The starting design was a 77-residue minibinder set against the exodeoxyribonuclease V alpha chain from Bacillaceae, or possibly just one domain of it.

Target sequence: MRRKKAGGWLLQEQQILALDGRTFIKGVCLAVIFHNEETLYTVVRVRVEETNEAPVEEEVVVTGYFPRLNEGDVYIFYGQFRQHPRFGRQYAASQFRKQLPNTKEGVIHYLSSGLFKGIGKKTAAAIVETLGENAIAAILRDPKALERVPKLTKKKGEAAVRCASRPRRA

Starting design: MILEFERKPDGRFRVVLVYFEDGRRRRMELEMSREDFVKFWALVERHNGDMPAVLRAERRETAAGRLRIRLIAEREQ

In silico complex, binder last:
Amino acid sequence: MRRKKAGGWLLQEQQILALDGRTFIKGVCLAVIFHNEETLYTVVRVRVEETNEAPVEEEVVVTGYFPRLNEGDVYIFYGQFRQHPRFGRQYAASQFRKQLPNTKEGVIHYLSSGLFKGIGKKTAAAIVETLGENAIAAILRDPKALERVPKLTKKKGEAAVRCASRPRRA
Amino acid sequence: MILEFERKPDGRFRVVLVYFEDGRRRRMELEMSREDFVKFWALVERHNGDMPAVLRAERRETAAGRLRIRLIAEREQ
Repeated sequence: MRRKKAGGWLLQEQQILALDGRTFIKGVCLAVIFHNEETLYTVVRVRVEETNEAPVEEEVVVTGYFPRLNEGDVYIFYGQFRQHPRFGRQYAASQFRKQLPNTKEGVIHYLSSGLFKGIGKKTAAAIVETLGENAIAAILRDPKALERVPKLTKKKGEAAVRCASRPRRA
Repeated sequence: MILEFERKPDGRFRVVLVYFEDGRRRRMELEMSREDFVKFWALVERHNGDMPAVLRAERRETAAGRLRIRLIAEREQ
């Protein structure tokens, strides 16, 4: 039984995973084995993180009609296993969604969204990779923590301080 | 933010968005061609899933005639 967690955004994501009883595989895209750009038919290898299927291997092959997926990103696939005569079990997904990690990806999104070109996704990711999921608090406590972020320009560091300080939030 | 996609039997894509804006939870259900789905997904990636920014960009693309998206349902809580 999946327990609810506090927090509106994360709680909604977890409820959707189990809400309608659909079978699913949540996991990390390890490799895009095949992607047809004309039809979007896609075959990917996925490291399983969570599922209501059983039994399931640590890694599964997922098929379906997707945009080009990114290796390293987390997705949730809704579908069913099918037996392929030559390739074995594959998970034929009829639906998918991208799962944003609550802590690091949420902070990356916050730092890189809604700003007037202060910080892009790659810069925000470097900040979060260096400072952790508590990067906003770390910046507010000591802006010099940004000096540990590799390849961060002075201009972008100043933008990150402004984003973390968000004067419009009450 | 939640983005769910489904390829319908006719080849079109159903997209469901759930996101927060101005302290309110919004849910939109959209329908689009495969070609427009690829373009829409590119906007989502470009804006790091910031749905207000994605939708502003979508409105610009629609006005320019480069995007065609049908709104099926919309709710606000």

The binder's first strand ran alongside the target strand bearing Gln95, Phe96 and Arg97. Its first helix lay over target Leu40, Pro67 and Lys98, with Phe13 from its second strand also reaching that leucine. All structures and outcomes here were computed, and none was confirmed by experiment.

The first variant was Phe5Tyr+Phe13Asn+Val38Asp. Phe5 had packed against target Phe96 and paired with its backbone, while Phe13 and Val38 both rested on target Leu40. This variant was predicted to bind less tightly than the starting design, which remained the running best. No reliable pose emerged. Surrounding a leucine with polar groups is probably costly, but the three edits could not be separated.

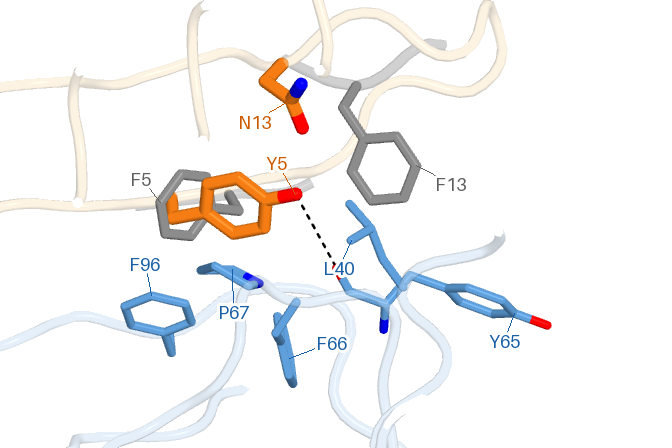
Phe5Tyr and Phe13Asn near target Leu40, Tyr65 and Phe96, with old side chains in gray, new ones in orange and target residues in blue. Dashes in these pictures mark polar contacts in a single prediction; the text goes by what most predictions agree on, which may be fewer bonds.

Glu4Asp shortened a side chain that formed a salt bridge with target Arg22 and lay against target Arg97. The variant was expected to keep the affinity of the running best, and was not adopted. The pose shifted, and Asp4 formed salt bridges with both arginines, so this basic patch seemed to accept either acid.

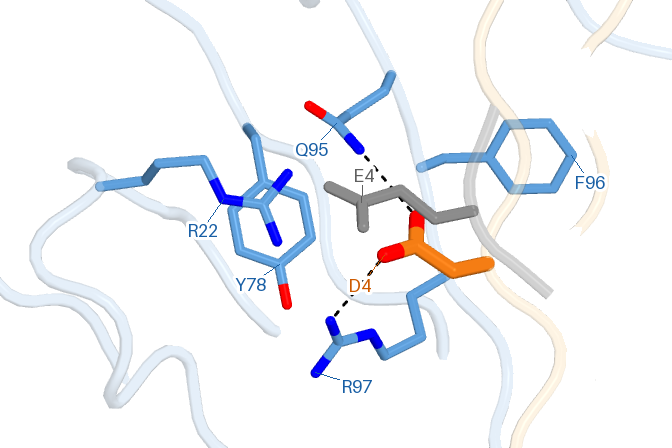
Glu4Asp with target Arg22, Tyr78 and Arg97.

Phe37Trp enlarged a helix residue that sat on target Leu40 and Pro67. I'd call it a predicted loser for binding. The variant could not be placed with confidence, so there were no new contacts to read; perhaps the indole was too bulky for a space that held a phenyl ring.

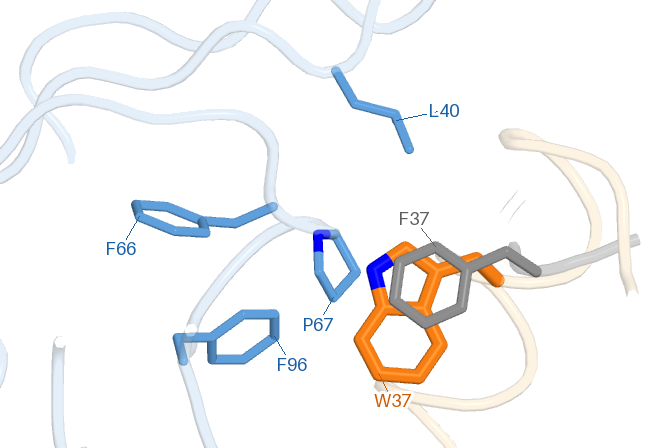
Phe37Trp, overlaid on the earlier pose, with target Leu40, Pro67 and Phe96.

Arg7Asn replaced a strand residue that leaned on target Tyr65. In predicted binding, it left the binder on par with the running best, which stayed in place. Asn7 still touched the tyrosine, suggesting that a positive charge was dispensable here. Elsewhere, binder Glu4 gained a salt bridge to target Arg97, while binder Glu6 lost its hydrogen bond to target Gln95.

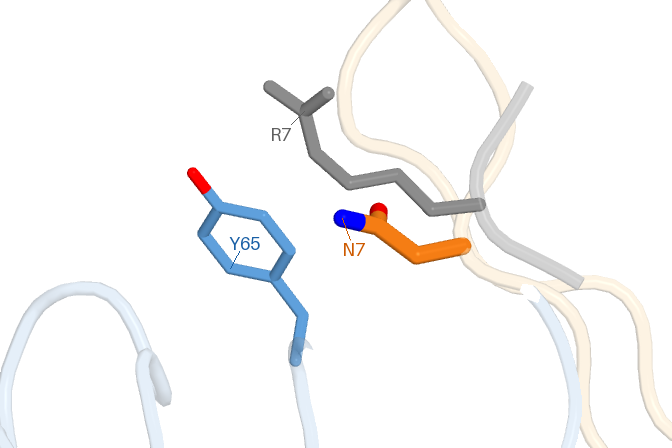
Arg7Asn beside target Tyr65.

Phe5Val changed the residue that met target Phe96 through both backbone and side chain. In the model, this variant engaged the target far more strongly and became the running best. Val5 kept both interactions, and binder Glu6 lost its bond to target Gln95, so the contacts did not explain the gain. A small, beta-branched residue favors strand geometry and may have let the two strands settle together more easily than an aromatic ring did.

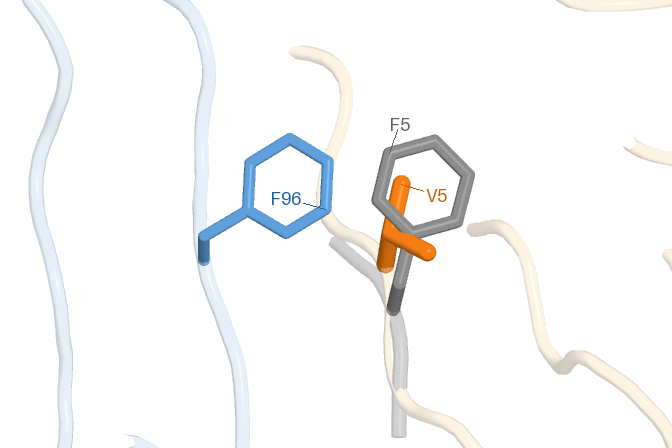
Phe5Val against target Phe96.

Next came Met1Lys+Leu3Ile+Glu45Trp. In the running best, Met1 contacted target Leu100 and Asn102, and Leu3 paired with the backbone of target Lys98. Glu45 hydrogen-bonded to target Asn70 and formed salt bridges with target Lys98 and Arg168, despite the nearby like charge of target Asp73. Carrying these edits, the binder formed a far weaker predicted interaction. Its placement was uncertain. A large indole in that polar cluster was a plausible culprit, though either strand edit could have contributed.

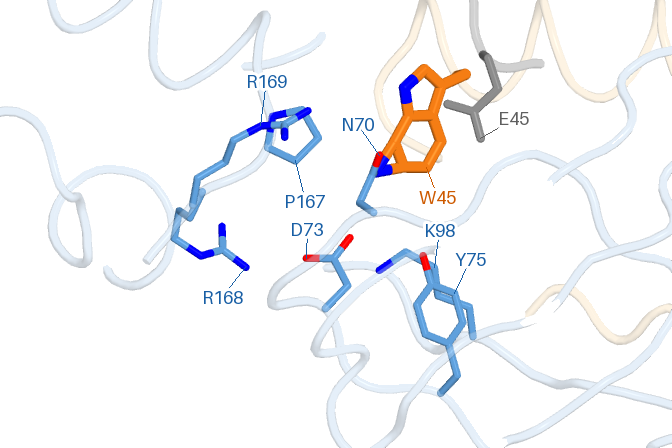
Glu45Trp among target Asn70, Asp73, Lys98 and Arg168.

Phe13Tyr added a hydroxyl to the ring resting on target Leu40. The variant was predicted to bind about as tightly as the running best and was set aside. Tyr13 kept that packing and hydrogen-bonded to the backbone of target Tyr65. Binder Arg7 gained a backbone bond to target Ser94, while binder Arg34 stopped packing against target Glu38. The new hydrogen bonds may have done little more than replace bonds to water.

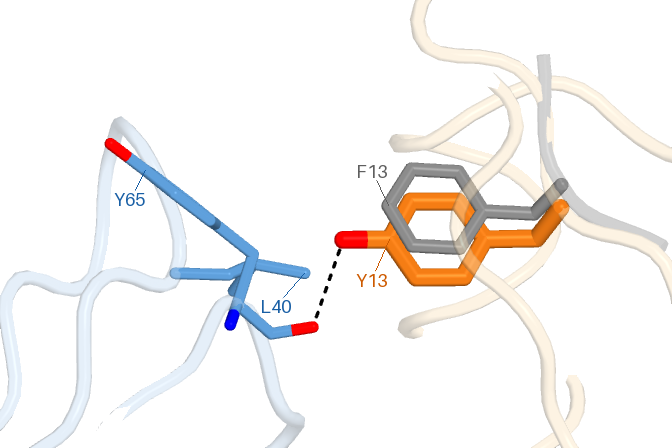
Phe13Tyr with target Leu40 and Tyr65.

In Ile2His+Val44Glu+Asn48Ile, the old Ile2 had lain along target Arg97, Val44 had grazed target Leu100, and Asn48 had packed against and hydrogen-bonded to target Arg168. The variant was expected to lose a great deal of affinity. It yielded no dependable pose. Putting a charge near a leucine and removing an arginine's polar partner could both have hurt, but no single edit could be blamed.

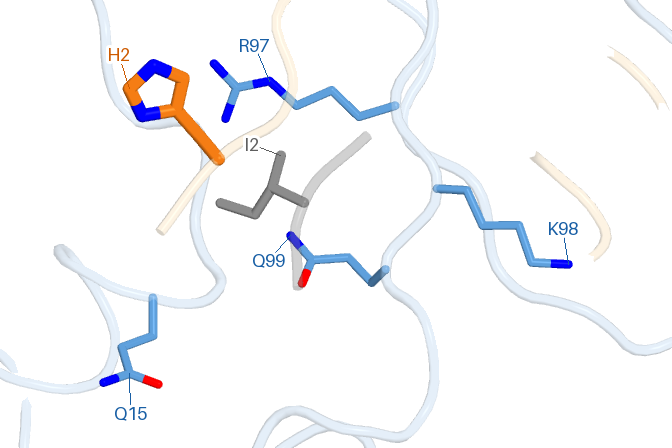
Ile2His, overlaid on the earlier pose, near target Arg97, Lys98 and Gln99.

Glu45Ser shortened the residue that reached target Asn70, Lys98 and Arg168. I'd call this a predicted loser by a wide margin. Ser45 only brushed target Asn70 and Tyr110, and the pose moved. Binder Met1 lost its bond to target Asn102, and gains elsewhere, including binder Tyr19 against target Asn134 and Ala137, did not compensate. Serine was probably too short to hold the helix to this polar patch.

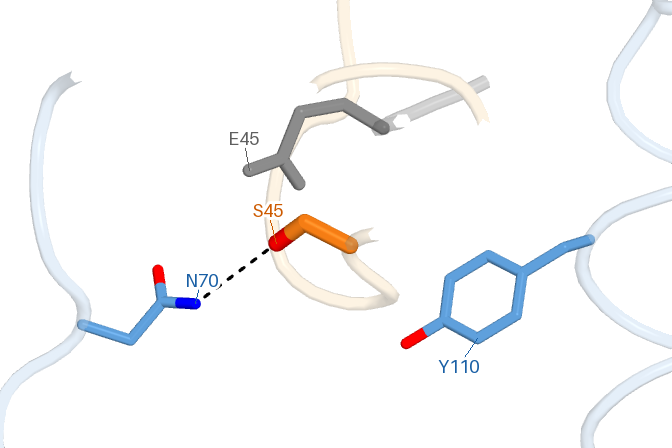
Glu45Ser with target Asn70 and Tyr110, the old binder overlaid on the new pose.

Phe20Ser+Arg34Lys+Glu45Ser combined that serine with two other edits. Phe20 had touched target Glu133, while Arg34 had bonded to the backbone of target Glu38 and packed along target Glu38, Thr39 and Leu40. The predictions made this binder inferior to the running best. In a different pose, Ser20 made a backbone hydrogen bond to target Asn134, and Lys34 kept the arginine's contacts except Thr39. Ser45 again scarcely reached target Asn70 and, given its effect alone, was the likeliest cause.

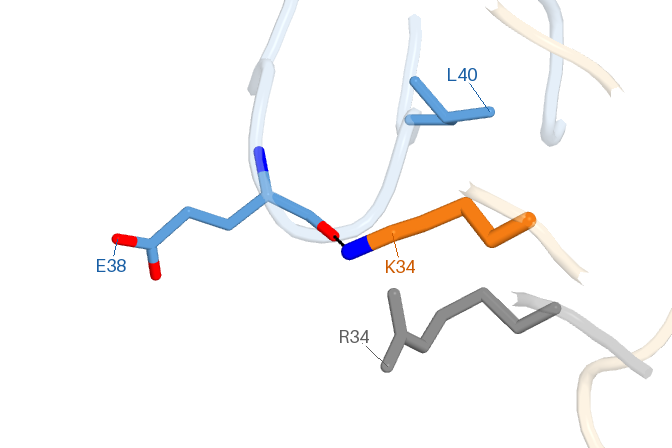
Arg34Lys with target Glu38 and Leu40, the old binder overlaid on the new pose.

Arg7His returned to the residue leaning on target Tyr65. As modelled, this variant engaged the target more strongly, and it became the running best, carrying Val5 with it. His7 kept the tyrosine contact and added a backbone hydrogen bond to target Ser94, although binder Met1 lost its bond to target Asn102. The Ser94 bond had also appeared with Phe13Tyr, without benefit, so I suspect the imidazole also suited the tyrosine ring better than arginine or asparagine had.

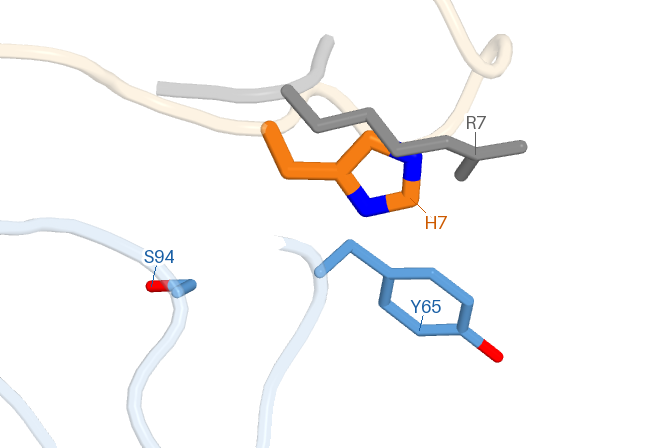
Arg7His with target Tyr65 and Ser94.

Asn48Gly removed a loop side chain that hydrogen-bonded to target Arg168. The binder's predicted interaction matched that of the running best, and the edit was not kept at this stage. Gly48 made only glancing contact with target Pro101, so the asparagine's bond had apparently been worth little.

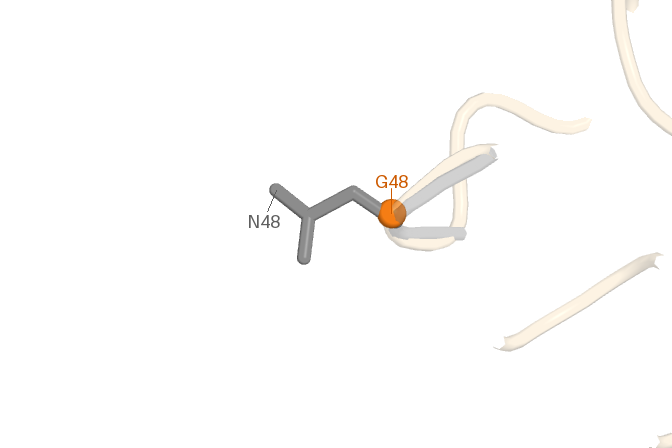
Asn48Gly, the old binder overlaid on the new pose, with no target residue close enough to draw.

His7Ala+Arg34Asp+Asn48His altered the histidine at target Tyr65 and Ser94, the arginine along target Glu38 to Leu40, and the asparagine at target Arg168. This variant was predicted to bind far less tightly than the running best. No credible pose was found. Alanine offered the tyrosine little surface, and Asp34 would have brought negative charge toward target Glu38, but neither edit was tested alone.

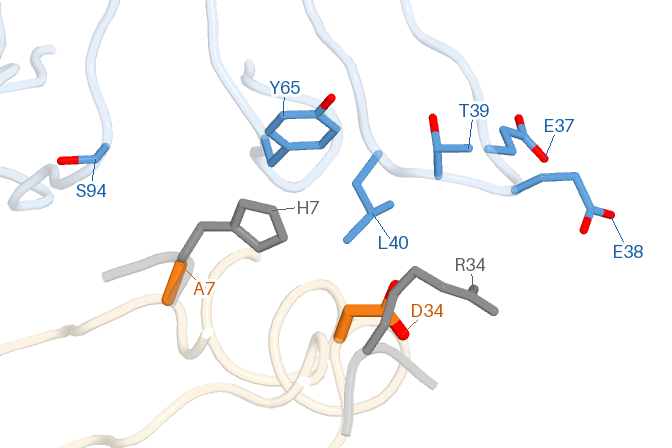
Arg34Asp and His7Ala, overlaid on the earlier pose, with target Glu38, Leu40, Tyr65 and Ser94.

Ile2Val+Phe13Met+Glu45Gln changed residues that touched, respectively, target Arg97, target Leu40 and Tyr65, and target Asn70 and Lys98. The variant was expected to retain the affinity of the running best, and was not carried forward. In a shifted pose, Val2 still met Arg97, Met13 kept only Leu40, and Gln45 kept the Asn70 hydrogen bond without the salt bridge. Binder Met1 gained a backbone bond to target Leu100, and binder Met51 packed against it. Set beside the serine result, this suggested that reach and hydrogen bonding mattered more than charge at position 45, though the other edits could have masked a cost.

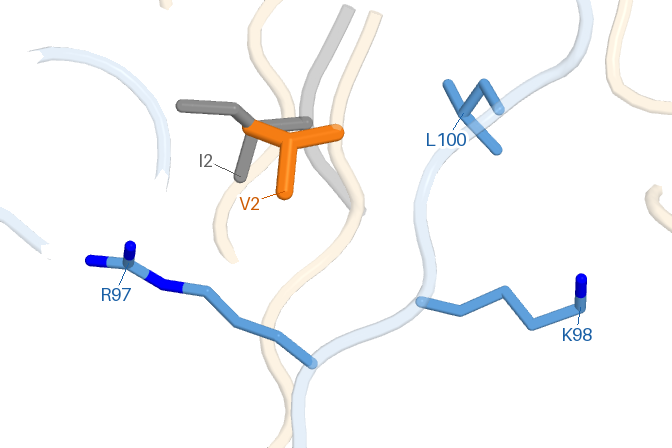
Ile2Val near target Arg97, Lys98 and Leu100, the old binder overlaid on the new pose.

In Ile2Phe+Lys8Leu+Asn48Gly, Ile2 had rested on target Arg97, Lys8 had no consistent target contact, and Asn48 had bonded to target Arg168. I'd call this a predicted winner, and all three edits entered the running best. Phe2 spread across target Arg97 and Gln99, Leu8 still made no lasting contact, and Gly48 bonded to target Arg168 through its backbone. Binder Met1 and Met51 again gained their contacts with target Leu100, while binder Glu45 lost its salt bridge to target Lys98. Since Asn48Gly alone had been neutral, the broader packing of Phe2 was a tempting explanation, but no variant isolated it.

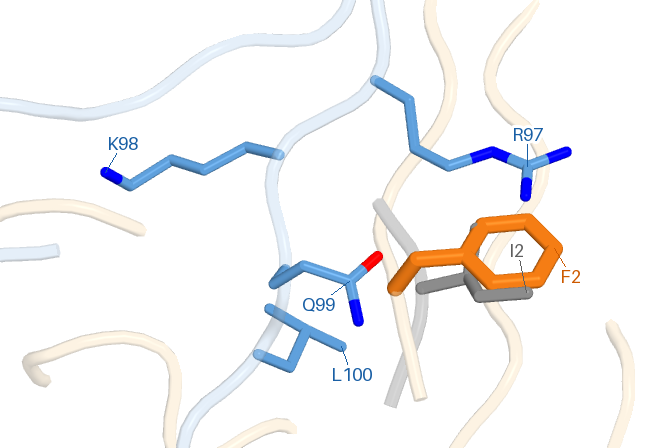
Ile2Phe with target Arg97, Gln99 and Leu100, the old binder overlaid on the new pose.

The best design overall therefore carried Ile2Phe+Phe5Val+Arg7His+Lys8Leu+Asn48Gly. It had a confidently modelled interface and was predicted to bind far better than the start.

Final design: MFLEVEHLPDGRFRVVLVYFEDGRRRRMELEMSREDFVKFWALVERHGGDMPAVLRAERRETAAGRLRIRLIAEREQ

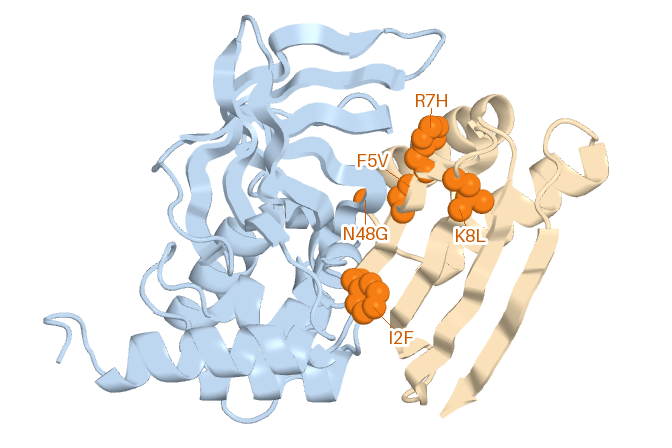
The final complex, with the target in pale blue, the binder in pale orange and side chains that differ from the start as orange spheres.

Taken together, the predictions favored a binder strand whose positions 1, 3, 5 and 7 paired with the backbone of target Leu100, Lys98, Phe96 and Ser94. Along it they preferred valine at 5, histidine at 7 and possibly phenylalanine at 2, with either acid at 4 facing target Arg22 and Arg97. The patch at target Leu40 and Pro67 was covered by the binder's hydrophobic Phe13, Phe37, Val38 and Trp41, with tyrosine and probably methionine tolerated at 13. Position 45 appeared to need a long polar side chain reaching target Asn70, whereas 48 could do without a side chain.

The clearest things to avoid were tryptophan at 37 and serine at 45. Small polar or acidic residues around target Leu40, an acid at 34 or 44, and tryptophan at 45 also looked unfavorable, though those warnings rested only on combined edits.